A lone aspartate on a loop stood out in an otherwise helical site on the target, a DUF86 domain-containing protein from Bacillota. Every structure and binding outcome described here was computed, and nothing was measured.

Target sequence: MVEKYLEVIQNIFPLLSTIEEGFYHVKKQLSELRYEEAFILLQDIMIGIASVESAIESMKSELPESDIAIFAEILKRTMSNIVSSYEQKREINLEKQVGEDILPVFKMWKQELEKTLKPYIIS

The binder was a nanobody, numbered sequentially rather than by an antibody scheme, and began as: QVQLQESGGGLVQPGGSLRLSCAASGFTFSIKNYRWYRQAPGEEREFVAFILVETSITNYADSVKGRFTISRDNGKNTLYLQMNSLKPEDTAVYFCVARDSDDNFSWGQGTQVTVSS

Co-folded model of the target and the binder:
Amino acid sequence: MVEKYLEVIQNIFPLLSTIEEGFYHVKKQLSELRYEEAFILLQDIMIGIASVESAIESMKSELPESDIAIFAEILKRTMSNIVSSYEQKREINLEKQVGEDILPVFKMWKQELEKTLKPYIIS
Amino acid sequence: QVQLQESGGGLVQPGGSLRLSCAASGFTFSIKNYRWYRQAPGEEREFVAFILVETSITNYADSVKGRFTISRDNGKNTLYLQMNSLKPEDTAVYFCVARDSDDNFSWGQGTQVTVSS
């Protein structure tokens, strides 16, 4: 049983919401051409995503089959691509990458996590 | 319901190529993503490739990256797996799998790929 993971699971859901809000702030900053500020926030978002992955790692083998790992892998690749774009001074591409490549995959990852973990918490 | 039928399997020599097809029918408008799995005799099934319908974003198992390509033909409701540089360890039954908007998984019957000299 996964009762020993309850506190970890309960902390994951607010963190996912905070990360999603962070992506919308990044998009706003990019639309305002505030690239340096946006990239700093993206780095904080990357730390948050890594924290979610770390939190579920110890319970991974006890969870039912899901697309969590597939979406996480895609998400990490899209984040790596945007870091590469920023380092290559391709700042005009960042808003499109966040809106079209990263955010849709993050939402799928978040939904998959919430669906998979929800049965293990008291509503 | 969604029905899936694979085709294009066969016998091929190492280094060769095959293109698998998967024809989707039924409520295909509800499909959110597709994937290919494979299963060799006596082994558990293994993830091969994944594609999102809406964005065409893809993902691959490390063992097939750079050699296999998943793709779709939107007009024909057909999923493809292009397999290049085939190795004996690619020998397996390959399954097309679809996940719909209600999170139901539909599996094809499978098509045999044999890579042997």

Initially, binder F47, F50, L52 and I57 covered a hydrophobic patch formed by target I70, F71, I74 and M108. Binder R35 and R99 formed salt bridges with the loop aspartate, D67, while binder T58 and N59 hydrogen-bonded to the helix carrying target E73 and R77. Each variant was built from and compared with the reference, the best design up to that point.

## Variant 1: positions 29 and 52

Changing F to D at position 29 and L to N at position 52 was predicted to impair binding severely. Binder L52 had rested on target M108, whereas F29 had no steady partner. No reliable pose emerged. Lost hydrophobic contact is a plausible cause, but neither substitution was tested alone.

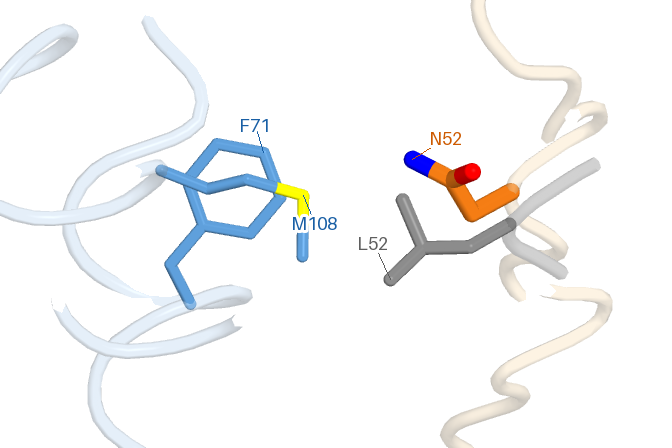
L to N at position 52 near target F71 and M108, with the old side chain gray, the new one orange and target residues blue. These views use one predicted model apiece and draw its polar contacts as dashes; the description keeps to bonds found in a majority of the models.

## Variant 2: positions 52 and 57

With L to M at position 52 and I to L at position 57, the modelled interaction got stronger, and this became the reference. In CDR2, M52 kept target M108 and added V105, while binder L57 kept target I74 and added T78 and D101. Broader coverage probably helped, though the credit belongs to the pair.

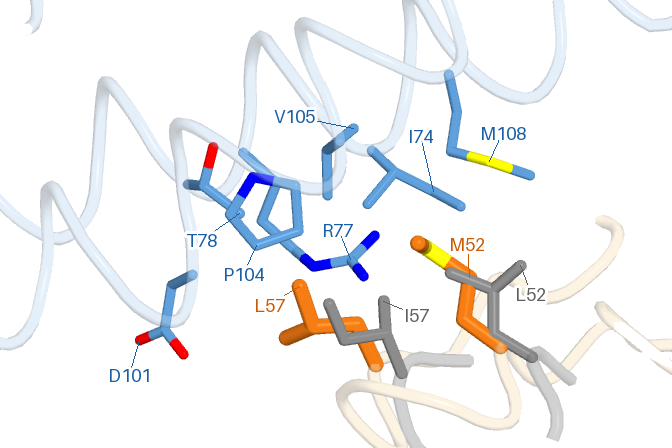
L to M at position 52 and I to L at position 57, among target I74, T78, D101, V105 and M108.

## Variant 3: position 57

L to N at position 57 came out far ahead in the prediction and was carried forward. The asparagine still lay against target I74, gave up T78 and hydrogen-bonded to D101. An amide may have suited that carboxylate better than a hydrocarbon did in this setting. Nearby, binder M52, E54 and N59 gained packing against target F71, P104 and I70, respectively.

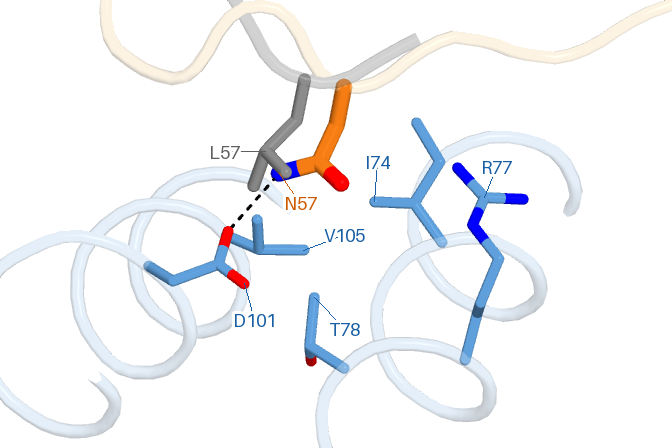
L to N at position 57 beside target I74, T78 and D101.

## Variant 4: positions 33 and 58

A variant with N to L at position 33 and T to D at position 58 was predicted to bind far worse. Binder N33 had only grazed target D67 and F71, and leucine settled against F71. Binder D58 kept the backbone hydrogen bond to target R77 and added a salt bridge. These apparent gains did not explain the result.

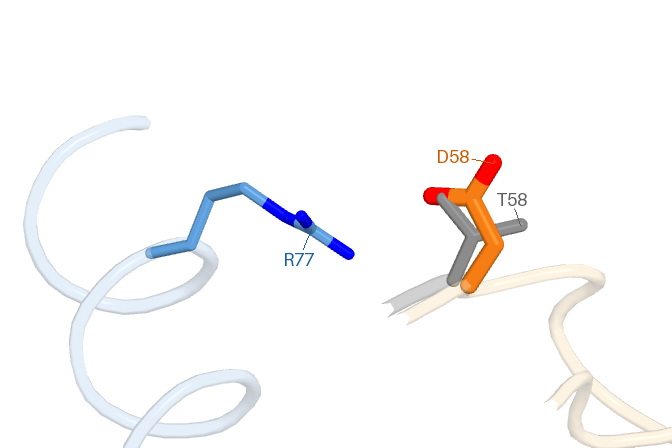
T to D at position 58 beside target R77.

## Variant 5: positions 50 and 103

F to L at position 50, together with D to H at position 103, made the modelled interaction much weaker. Leucine merely brushed target I70, F71 and I74, where the ring had packed. Histidine stayed against target K115 but lost the salt bridge. Either loss could have contributed.

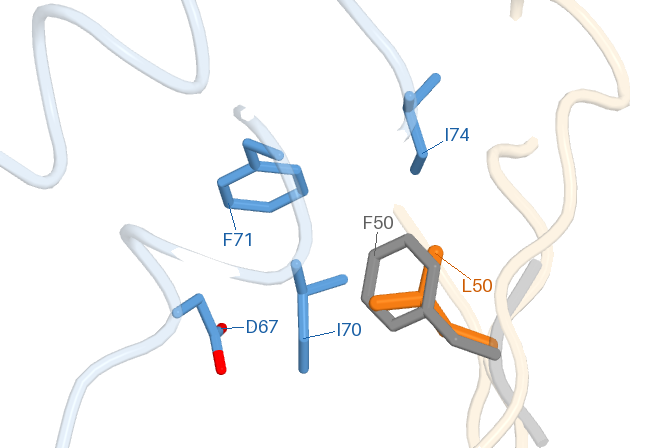
F to L at position 50 facing target I70, F71 and I74.

## Variant 6: positions 52 and 58

Combining M to A at position 52 with T to I at position 58 was predicted to diminish binding sharply. Binder M52 had touched target F71 and V105, and the backbone of binder T58 had bonded to target R77. The variant could not be placed with confidence. Alanine may have left a gap, although its effect was not isolated.

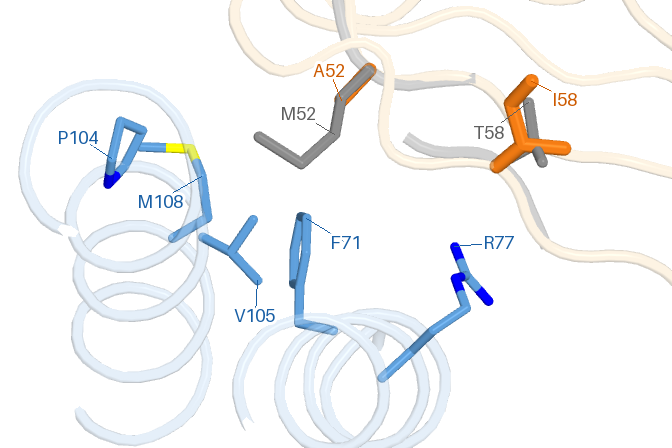
M to A at position 52 and T to I at position 58, laid onto the reference pose near target F71, R77 and V105.

## Variant 7: position 50

On its own, F to L at position 50 came out behind in the prediction. Packing against target I70, F71 and I74 dwindled to glancing contact with I70 and I74. Binder M52 gained contact with target I74, but apparently could not make up for the broad aromatic face.

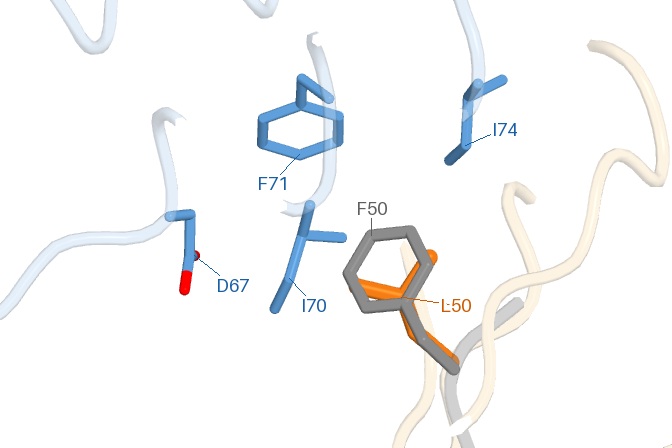
F to L at position 50 with target D67, I70, F71 and I74.

## Variant 8: position 50

F to W at position 50 was predicted to impair binding greatly, and no dependable pose was found. The larger ring may not have fitted against target I70, F71 and I74. Taken with the leucine result, this suggested a space closely matched to phenylalanine.

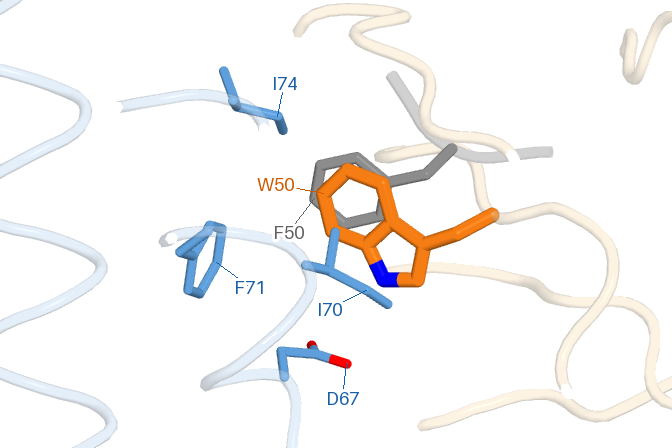
F to W at position 50 near target I70, F71 and I74.

## Variant 9: position 99

R to K at position 99 left predicted binding essentially unchanged, so the reference kept arginine. Lysine preserved this CDR3 position's salt bridges to target D67 and E112, and likewise sat near the positive target K115. A long, positively charged side chain seemed sufficient.

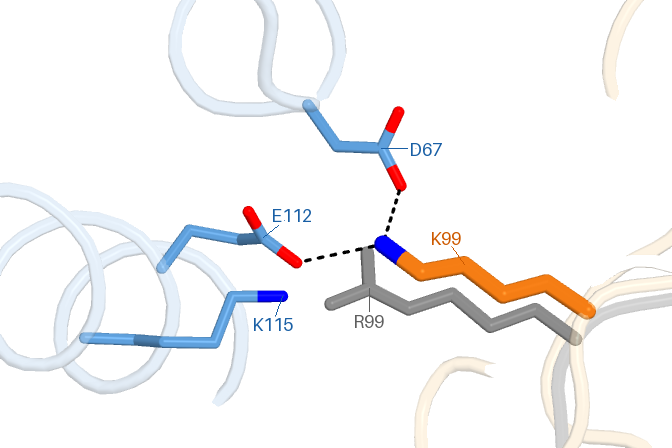
R to K at position 99 among target D67, E112 and K115.

## Variant 10: position 54

After E to D at position 54, the modelled interaction became far weaker. The shorter side chain lost target P104 and found no steady replacement. Binder M52 also left target F71, and binder N59 and K65 lost their polar links to target E73. Since charge was conserved, reach or local conformation probably mattered.

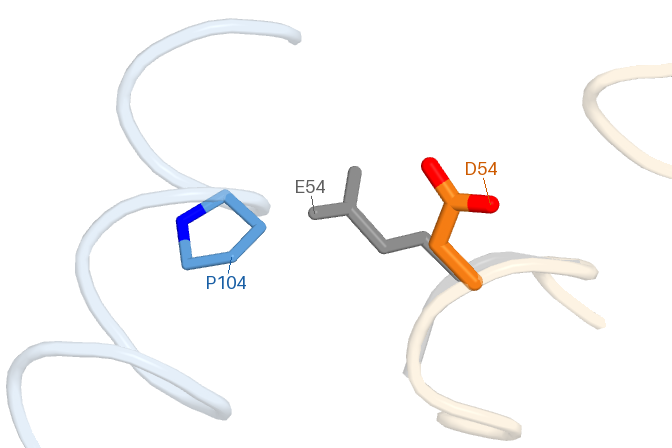
E to D at position 54 beside target P104.

## Variant 11: position 59

With N to R at position 59, the nanobody was predicted to bind worse. Arginine kept target I70 and replaced the hydrogen bond to E73 with packing and a salt bridge, but lost I74. The charge pair may have been worth less than a compact fit against the hydrophobic patch.

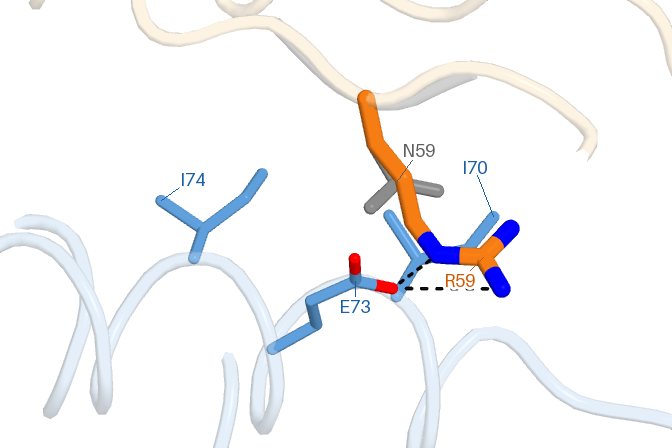
N to R at position 59 near target I70, E73 and I74.

## Variant 12: position 99

R to Y at position 99 fell far behind in the prediction and yielded no trustworthy pose. Neutral tyrosine cannot reproduce arginine's salt bridges to target D67 and E112, which may explain why it fared so differently from lysine.

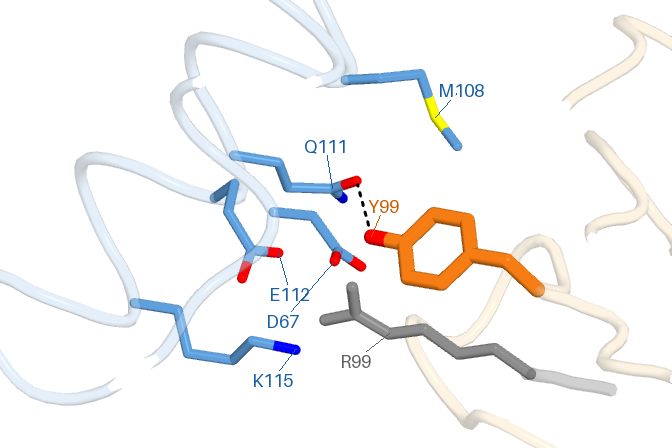
R to Y at position 99 near target D67, M108, E112 and K115.

## Variant 13: position 52

M to I at position 52 was predicted to improve binding, giving a new reference. Isoleucine retained target F71 and traded V105 for I74 and M108. Binder E54 shifted from target P104 to M108, and binder K65 lost its salt bridge to target E73. The branched, less flexible side chain may have nested better in the hydrophobic patch.

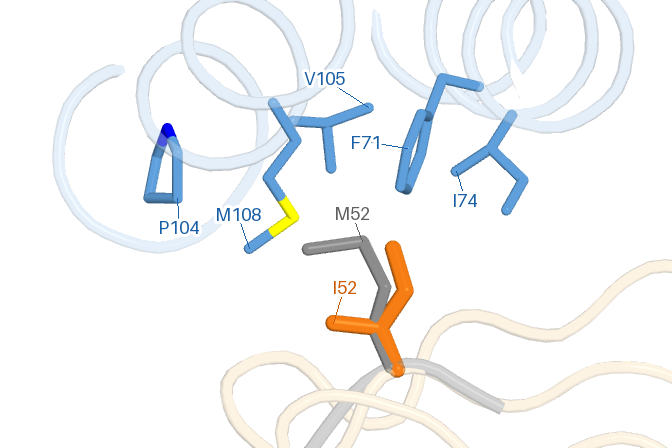
M to I at position 52 among target F71, I74, V105 and M108.

## Variant 14: position 99

Changing R to S at position 99 greatly weakened the modelled interaction and left the pose uncertain. Serine offered neither the length nor the charge to link target D67 and E112. With small and large neutral residues both faring poorly, charge looked like the requirement.

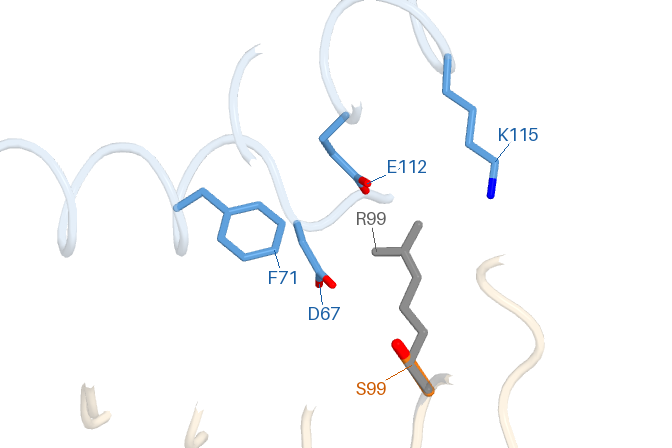
R to S at position 99, laid onto the reference pose near target D67, E112 and K115.

## Variant 15: position 35

R to Y at position 35 was predicted to diminish binding drastically. This CDR1 arginine had paired with target D67, and the variant had no convincing placement. Binder R99 alone was apparently not enough to satisfy that aspartate, though the new ring may also have fitted poorly.

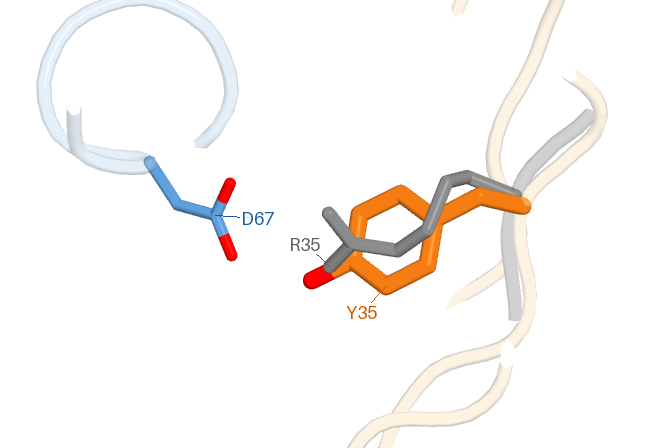
R to Y at position 35, laid onto the reference pose beside target D67.

## Variant 16: position 57

N to L at position 57 came out about level in the prediction, and asparagine stayed. Leucine kept target I74 and exchanged the D101 hydrogen bond for packing against T78 and D101. Asparagine's large advantage had come alongside binder M52, so its value seemed to depend on the residue at position 52.

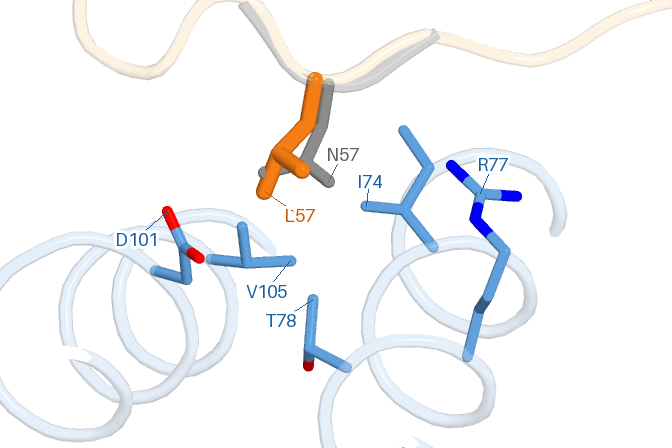
N to L at position 57 beside target I74, T78 and D101.

## Variant 17: position 55

T to M at position 55 made the modelled interaction weaker. Threonine had touched target P104, and methionine extended to D101 and V105 as well. However, binder N57 and N59 lost their hydrogen bonds to target D101 and E73, and binder E54 left target M108. The extra bulk probably disturbed its neighbours.

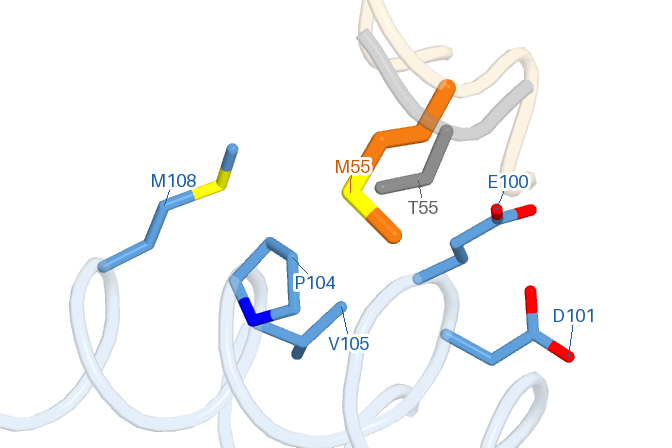
T to M at position 55 near target D101, P104, V105 and M108.

## Variant 18: position 57

The variant with N to I at position 57 was predicted to bind much worse. Isoleucine kept target I74 but lost the D101 hydrogen bond without gaining leucine's extra packing. Binder I52 lost target F71 and I74, binder E54 lost target M108, and binder D62 approached the like-charged target E73. Branching close to the backbone may have shifted CDR2.

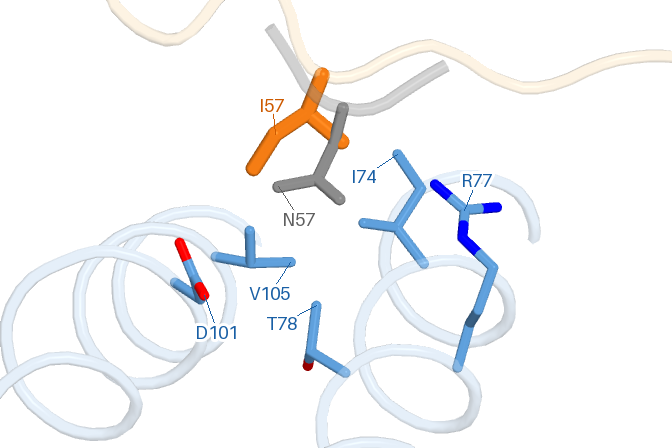
N to I at position 57 beside target I74, T78 and D101.

## The resulting design

Variant 13 was the best overall, far ahead of the start in the prediction and with a confidently modelled interface. Its net substitutions were L to I at position 52 and I to N at position 57.

Final sequence: QVQLQESGGGLVQPGGSLRLSCAASGFTFSIKNYRWYRQAPGEEREFVAFIIVETSNTNYADSVKGRFTISRDNGKNTLYLQMNSLKPEDTAVYFCVARDSDDNFSWGQGTQVTVSS

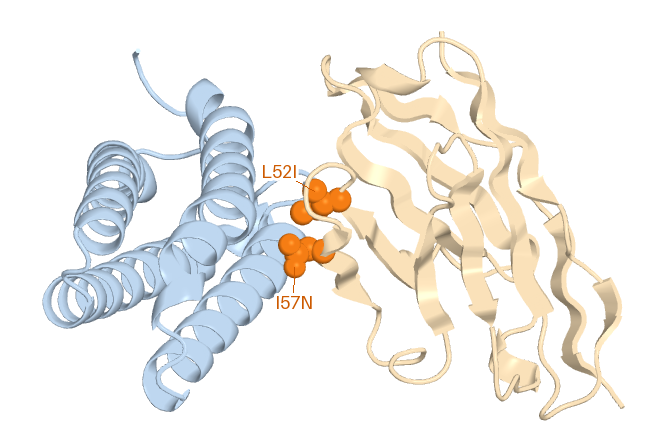
The final complex, with the target pale blue, the binder pale orange and the substituted I52 and N57 as orange spheres.

## What the target wants

The predictions favored closely fitted hydrophobic side chains over target I70, F71, I74 and M108. Phenylalanine at binder position 50 outperformed both smaller and larger replacements, and isoleucine was preferred to methionine at 52. Framework F47 also touched this patch but was never varied. At binder position 57, asparagine or, alongside I52, leucine spanned target I74 and D101, whereas isoleucine was disfavored.

They also favored positive charge facing the target's acidic residues: arginine at binder position 35 for D67, and arginine or lysine at 99 for D67 and E112. Every neutral replacement tried there was very costly.

Around this core, the predictions favored keeping binder E54, T55 and N59, and avoiding a shorter side chain at 54 or longer ones at 55 and 59. Binder T58 and D103 were changed only alongside other substitutions, so their individual importance remained open. Added contacts were no guarantee of better predicted binding, particularly when they displaced existing ones.